Interviewer: Part of this target's surface is greasy, part is charged, and along one side runs a strand whose backbone can still form hydrogen bonds. How does a small binder satisfy all three at once? The target is a predicted RNA methylase from Methanopyri, and the binder is a minibinder of 71 residues. Nothing here has been tested at the bench: the structures, and every effect on binding, are a model's predictions.
Target sequence: MIDRRLAMELDGLEGFPEPKLSLEQYETPGEIVRVLLSIADREFGLECSRVLDLGAGTGRIGIGAALAGACEVTCVEVDSKAVEVARRNVKRAGVEDRVEVVEADVRDFEPEDQYDVTIMNPPFGAQRRGADRPFVEVALEASSGVVSLHRAGTEEFWKRRARELGATCDAIGVVRFPIPAMYPHHRSRIRHVDAVVLVFKKVD
Starting binder sequence: DNIIEVTLKDKDGKPVTFKFDLDDLIVEITSDDDIDYVIIILEMPKDGHLYVTITVTDKDGNVATVRVRKD

Predicted complex (target, then binder):
């Protein structure tokens, strides 16, 4: 079930040992993952679905989708150390029969078959402008629907970009949540991210 | 006109006030507490009313949730 117990289980998974600033690595809080999964289930259905998690990090979104009833989940992650953690987390969660972790750059990922939904928290572009664009492009190529977190204030851009890619985009919520500070030379201080939840749907 | 204002009470009985602008998707939060995260979700079920669900979590893990219908 997509409930508080799921969020707590996801928060218990192994995190990044040394998060890389250039990749904007942080653990998506389990409650945020639960909300993304709830939206994906409402909009597209998760029961026995094929789910794609692009930029999976340590696997919380993809593992959460499997725990929520998805039959097949593909987690795509470029960082080999994060992939190792994600594979351990898949085993720990007992979902290795349904979750595959693929080490790849999202730009090089070529899906063999269509997915029902992509659920993702891509980089917001704080380190590199437009870092999230390849994620959305691949997600829309690979899936009928997308549920994704993006930096607040990008809603109008993504609505226009979705139309160019043959899709619609609706902003359905805002999330404010903490992340570790991304300053390599200073003690970490909790900072907050204002994110928008976007739902993309392919137009026939 | 498309602004929703909601006041919740934290675990100590202190107010947390949210002002959400539906046109611009802007959220103002007024609180004396250390807020951890805030989630605001918009829903429009078949009855045609807009529902706004606001969830607030403080740094101690206490959770307050309200669901408001915008007429």
């Amino acid at each position: 079930m997509i409930d508080r117990r799921l969020a707590m289980e996801l928060d218990g998974l192994e995190g990044f040992p040394e998060p890389k600033l250039s990749l904007e690595q942080y653990e998506t809080p389990g409650e945020i993952v639960r909300v993304l999964l709830s939206i994906a289930d409402r909009e597209f259905g998760l029961e026995c679905s094929r789910v794609l998690d692009l930029g999976a990090g340590t696997g919380r979104i993809g593992i959460g989708a499997a725990l929520a009833g998805a039959c097949e989940v593909t987690c795509v992650e470029v960082d080999s150390k994060a992939v190792e953690v994600a594979r351990r987390n898949v085993k720990r969660a007992g979902v290795e029969d349904r979750v595959e972790v693929v080490e790849a750059d999202v730009r090089d990922f070529e899906p063999e078959d269509q997915y029902d939904v992509t659920i993702m928290n891509p980089p917001f572009g704080a380190q590199r402008r437009g870092a999230d664009r390849p994620f959305v492009e691949v997600a829309l190529e690979a899936s009928s629907g997308v549920v994704s977190l993006h930096r607040a204030g990008t809603e109008e851009f993504w609505k226009r970009r979705a139309r160019e890619l043959g899709a619609t985009c609706d902003a359905i919520g805002v999330v404010r949540f903490p992340i570790p500070a991304m300053y390599p030379h200073h003690r970490s201080r909790i900072r907050h991210v204002d994110a928008v939840v976007l739902v993309f749907k392919k137009v026939d | 006109d498309n602004i929703i204002e909601v006041t919740l009470k934290d675990k100590d009985g202190k107010p947390v006030t949210f002002k959400f602008d539906l046109d611009d998707l802007i959220v103002e939060i007024t609180s004396d507490d250390d807020i951890d995260y805030v989630i605001i979700i918009l829903e429009m079920p078949k009855d045609g009313h807009l529902y706004v669900t606001i969830t607030v979590t403080d740094k101690d893990g206490n959770v307050a949730t309200v669901r408001v219908r915008k007429d």

Designer: The starting binder lays its fourth strand, D36 to E43, against the target. In the model, V38, I40 and L42 form backbone hydrogen bonds with the target's R176, V174 and I172. Y37 and I39 cover greasy residues, including the target's I32 and F177, while E43 forms a salt bridge with the target's R42. On strand 3, L25 rests against the target's E155. This is the first parent sequence.

Interviewer: Begin in the middle of strand 4. What happens with I to M at position 40 together with I to Y at position 41?

Designer: The pair is predicted to weaken binding, so the parent sequence stays. Before the swaps, I40 bonds through its backbone to the target's V174, and I41 sits against the target's V35. Afterwards the model can't place either residue with confidence. Tyrosine is bulkier and more polar than isoleucine, which may suit the spot near V35 poorly, but the two swaps can't be separated.

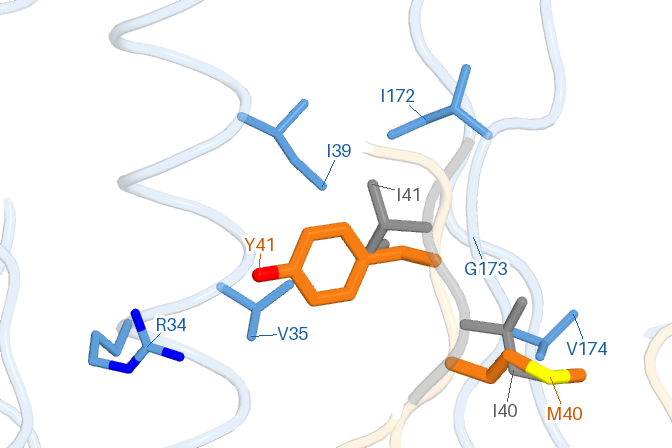
I40M and I41Y near the target's V35, I172, G173 and V174, with old side chains in gray, new ones in orange and target residues in blue. In every panel, a dashed line is a polar contact in that particular model; the text goes by what most predictions agree on, which may be fewer bonds.

Interviewer: And V to P at position 38 with I to S at position 40?

Designer: This variant is computed to be unfavorable, and it is dropped. V38 and I40 both pair backbone to backbone with the target, at R176 and V174, and neither replacement gets a reliable placement. Proline is generally a poor partner in strand pairing, which probably hurts here, though serine's share is unknown.

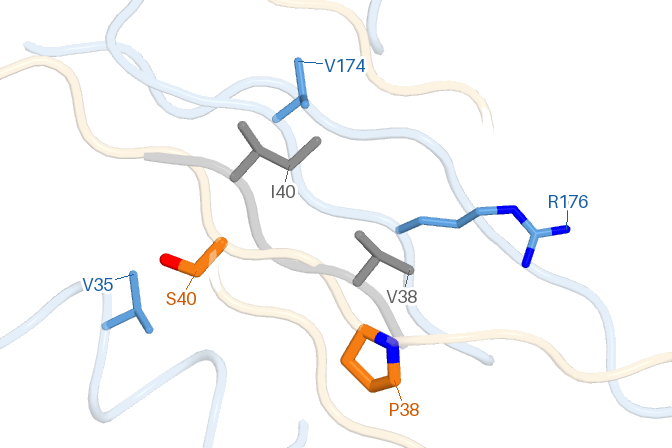
V38P and I40S, laid onto the parent's pose, near the target's V35, V174 and R176.

Interviewer: Now strands 2 and 3: F to V at position 18, and L to F at position 25.

Designer: Together they are predicted to strengthen binding by a large margin, and both carry forward into a new parent sequence. Residue 18 has no lasting contact with the target before or after. At position 25, leucine meets only the target's E155, whereas phenylalanine also reaches A171, G173, V174 and V196. The larger aromatic surface likely matters, even though I41 loses its contact with the target's V35. The contacts point to position 25, but no variant tests either swap alone.

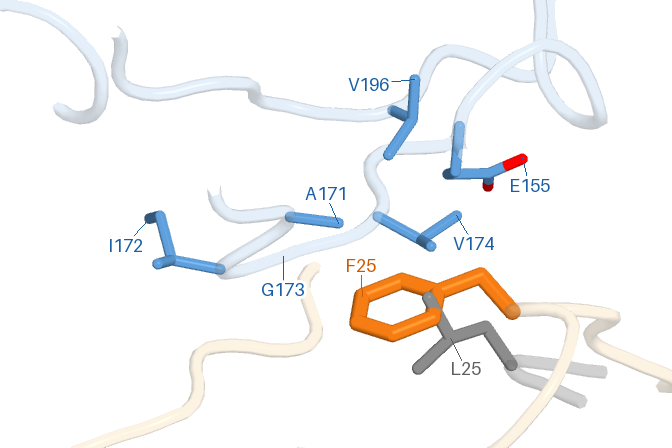
L25F near the target's E155, A171, G173, V174 and V196.

Interviewer: Next door, in the loop, what does D to N at position 24 do?

Designer: It is predicted to stabilize the complex, a plain gain, and N24 joins the parent sequence. D24 only grazes the target's E155; N24 grazes E155 and G153. Taking a negative charge away from an acidic neighbor is the likely benefit. It comes despite the loss of a backbone hydrogen bond from D36 to the target's H192.

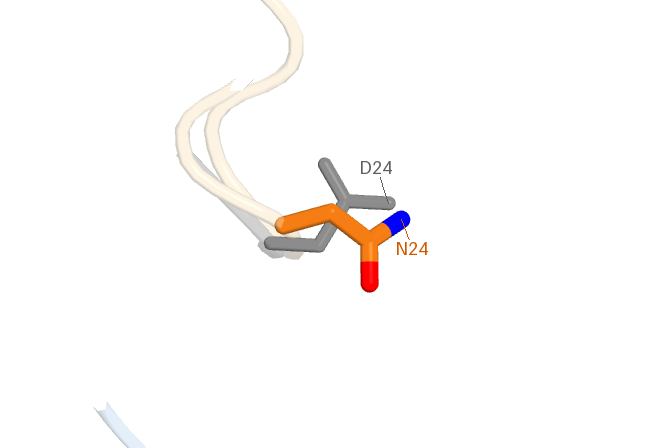
D24N in its loop, with no target residue close enough to be drawn.

Interviewer: Back to strand 4, then. D to S at position 36, with I to Y at position 40?

Designer: The model expects this pair to destabilize the complex severely, so the parent sequence is unchanged. D36 had been resting on the target's P178 and I40 bonding to V174 through its backbone. Neither new residue is placed with any certainty. Tyrosine's extra bulk may be hard to fit at position 40, but serine arrives with it, so the blame can't be assigned.

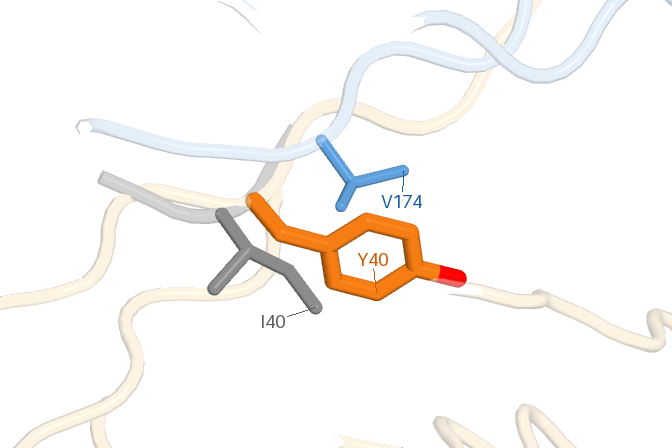
I40Y near the target's V174.

Interviewer: What about a single swap, I to Y at position 39?

Designer: It is predicted to weaken binding greatly, and it isn't kept. I39 nestles against the target's E31, V35 and V175, and the tyrosine has no dependable position there. A larger side chain carrying a polar hydroxyl probably doesn't suit a space that isoleucine fills.

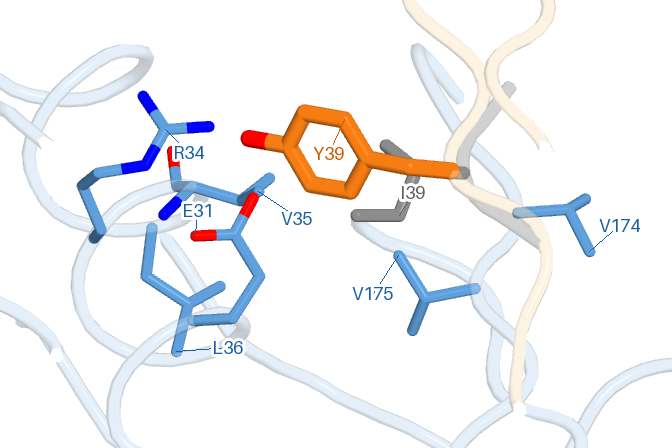
I39Y, laid onto the parent's pose, near the target's E31, V35, V174 and V175.

Interviewer: Try two swaps at once: I to V at position 29 and M to N at position 44.

Designer: These are computed to be favorable, and both enter the parent sequence. The contacts say little about why. Residue 29 only brushes the target's R176 either way, and residue 44 has no stable target contact. The one visible gain is a backbone hydrogen bond from V27 to R176, and it can't be credited to either swap.

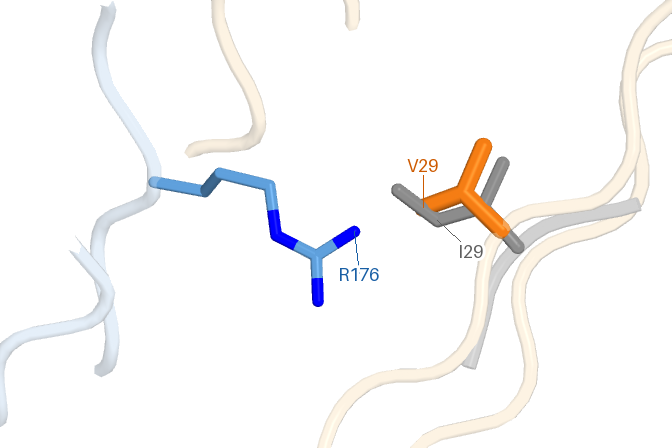
I29V near the target's R176.

Interviewer: And far along the chain, T to E at position 65?

Designer: It is predicted to leave binding essentially unchanged, so the parent sequence keeps its threonine. Neither residue makes a steady contact with the target, which fits the flat result.

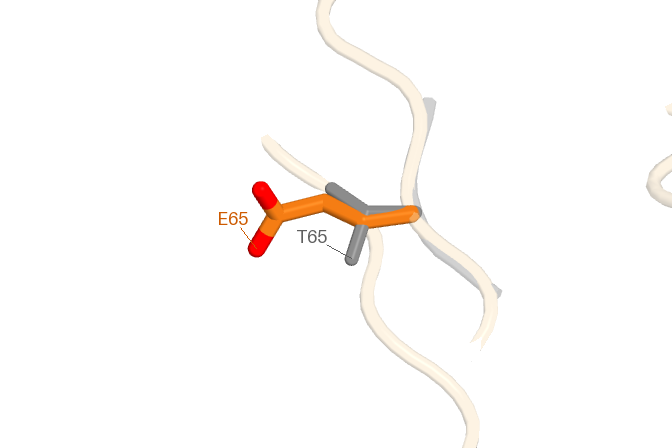
T65E on strand 6, with no target residue close enough to be drawn.

Interviewer: Y37 lies over the greasy patch. What does Y to K at position 37 do?

Designer: It is predicted to destabilize the complex sharply, and the parent sequence stands. Y37 covers the target's P29, I32, F177 and P178; the lysine finds no clear place among them. A flexible, positively charged side chain is likely a poor match for a mostly greasy surface.

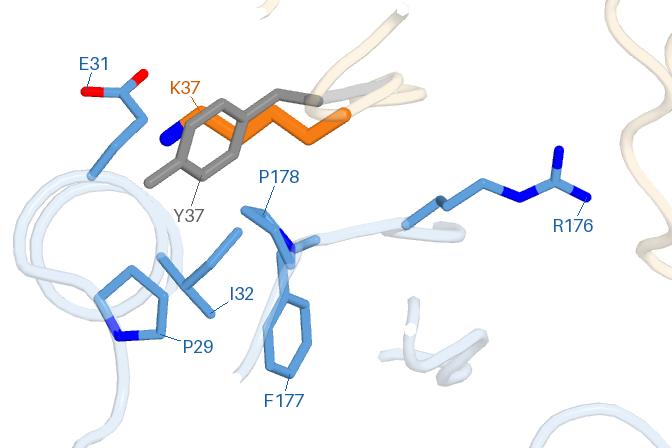
Y37K, laid onto the parent's pose, near the target's P29, I32, F177 and P178.

Interviewer: Position 39 again, but smaller: I to S?

Designer: This too is computed to be strongly unfavorable, and I39 remains. In the current parent sequence it touches the target's E31, I32, V35 and V175, and the model loses track of the serine. Serine is small and polar, so it probably leaves that greasy space unfilled.

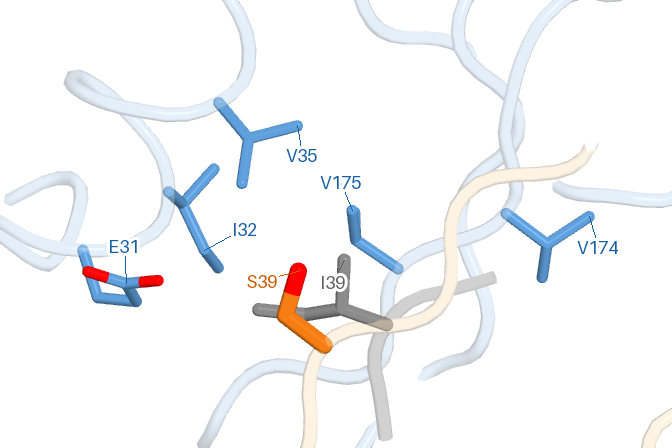
I39S near the target's E31, I32, V35 and V175.

Interviewer: Suppose Y37 becomes greasy rather than charged: Y to L at position 37, along with V to I at position 29?

Designer: The prediction is a tie, so the parent sequence isn't replaced. L37 gives up the target's P29 and P178, keeps I32 and F177, and picks up E31. Residue 29 still only skims R176. Leucine's greasy character may be enough to hold this spot, although the companion swap could be masking a small effect.

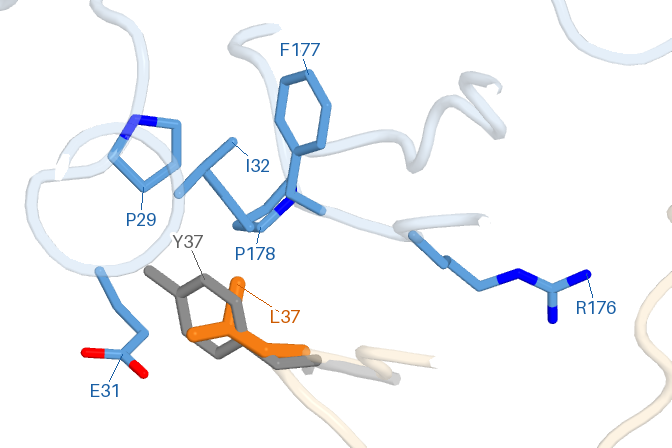
Y37L near the target's P29, E31, I32, F177 and P178.

Interviewer: Toward the end of the strand, L to Y at position 42?

Designer: It is predicted to weaken binding heavily, and it is set aside. Y42 keeps both the backbone pairing and the side-chain contact with the target's I172. The losses are elsewhere: F25 no longer meets G173, and E43 loses its salt bridge with the target's R42. The bulkier tyrosine may be disturbing its surroundings.

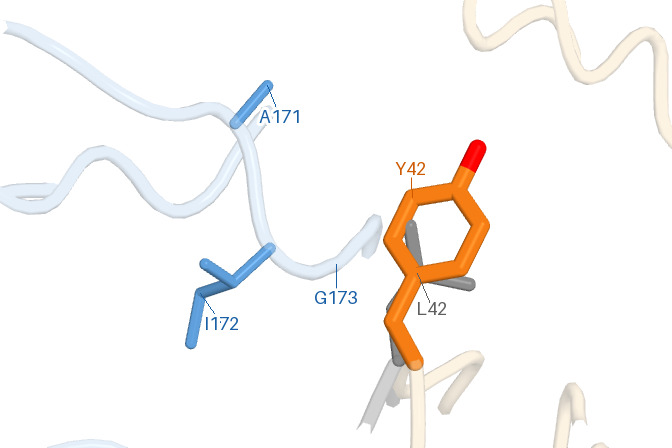
L42Y near the target's A171, I172 and G173.

Interviewer: Then V to N at position 38 with I to M at position 41?

Designer: The pair is predicted to destabilize the complex badly, so neither is carried forward. V38 pairs with the target's R176 and also lies against it, while I41 has only light contacts, among them V35 and I172. Both replacements lose a confident placement. Asparagine's polarity could be a handicap at position 38, but the swaps can't be told apart.

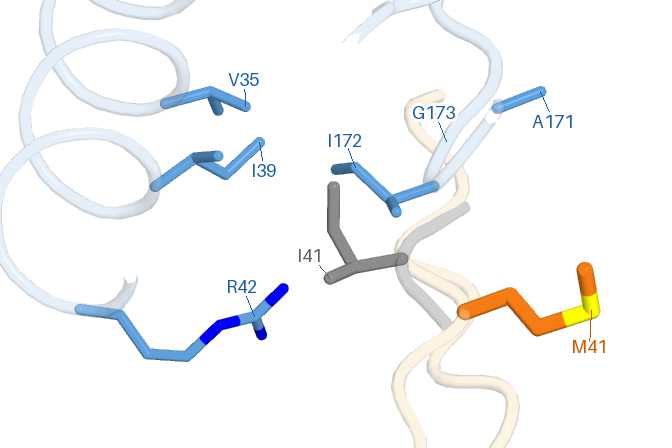
I41M, laid onto the parent's pose, near the target's V35, I39, R42, I172 and G173.

Interviewer: What if F goes back to L at position 25, while I becomes M at position 39?

Designer: That is computed to be very unfavorable, and the parent sequence holds. L25 keeps the target's E155 and V174 but loses A171, G173 and V196. M39 touches the same four target residues as I39 did. The smaller side chain at position 25 is the more visible loss, yet methionine's part can't be ruled out.

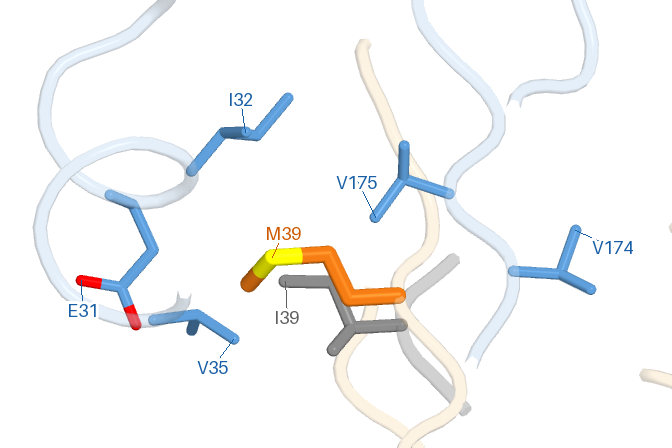
I39M near the target's E31, I32, V35 and V175.

Interviewer: And a charge at that position: F to D at position 25, with V to Y at position 38?

Designer: Binding is predicted to suffer greatly, and both swaps are rejected. D25 keeps V174 but puts a negative charge close to the target's E155, where repulsion is likely. Y38 retains its pairing with R176 and adds contact with V175. Backbone hydrogen bonds from V27 to R176 and from I35 to H192 disappear, and the pair leaves the cause shared.

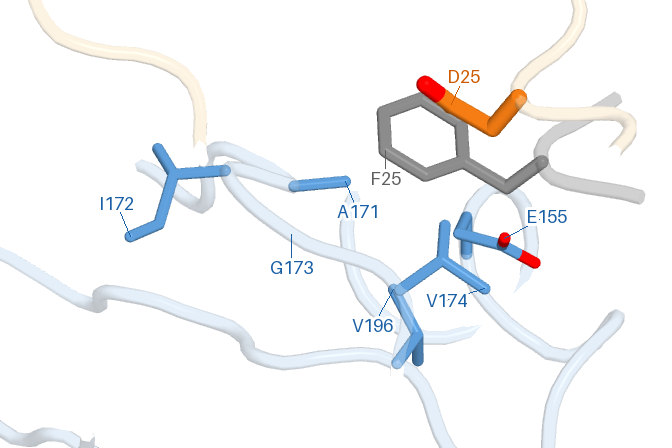
F25D near the target's E155, A171, G173, V174 and V196.

Interviewer: What about keeping strand 4 greasy, with I to F at position 40 and L to M at position 42?

Designer: Even so, the variant is predicted to weaken binding substantially, and the parent sequence stays. Both residues keep their backbone pairing, and F40 even gains side-chain contact with the target's V174. V27 loses its hydrogen bond to R176, and V38 its side-chain contact there. Those losses may contribute, but the contacts don't fully explain so large a drop.

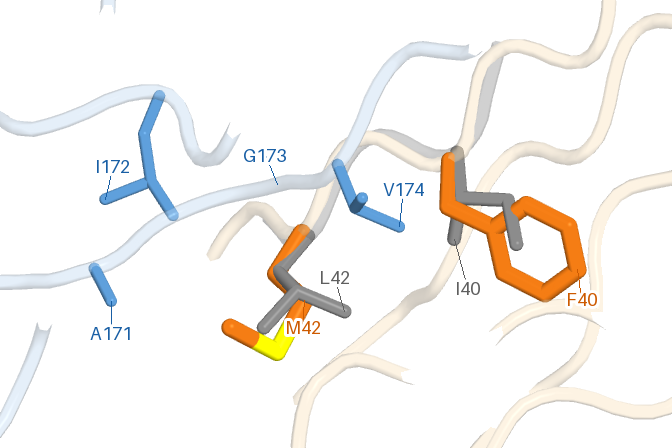
I40F and L42M near the target's A171, I172, G173 and V174.

Interviewer: So which design comes out on top?

Designer: The parent sequence as it now stands, carrying F18V, D24N, L25F, I29V and M44N. It is predicted to bind far better than the starting design.
Final binder sequence: DNIIEVTLKDKDGKPVTVKFDLDNFIVEVTSDDDIDYVIIILENPKDGHLYVTITVTDKDGNVATVRVRKD

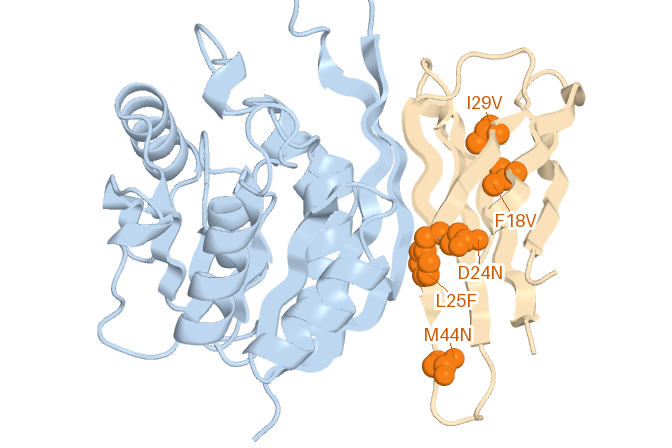
The whole final complex, with the target in pale blue, the binder in pale orange and the changed side chains as orange spheres.

Interviewer: What does this target want from a binder?

Designer: The predictions favor a greasy strand 4 paired along the target's I172, V174 and R176. Isoleucine at position 39 is the firmest lesson: tyrosine and serine each fail alone, and methionine fails alongside F25L. Position 37 wants a greasy or aromatic side chain, since lysine fails and leucine, tested with V29I, roughly ties. At position 42, leucine is favored over tyrosine, while methionine was tried only with I40F.

At position 25, a broad aromatic looks best, though every test there came with a second swap. Near the target's E155, avoid negative charge: D24N supports this directly, F25D less cleanly. Keep V38, I40 and I41 as well, with more caution, because their replacements always came in pairs. E43 faces the target's R42 with a fitting opposite charge, but no swap tests it. Finally, a preserved contact is no guarantee: several variants keep theirs and are still predicted to bind much worse.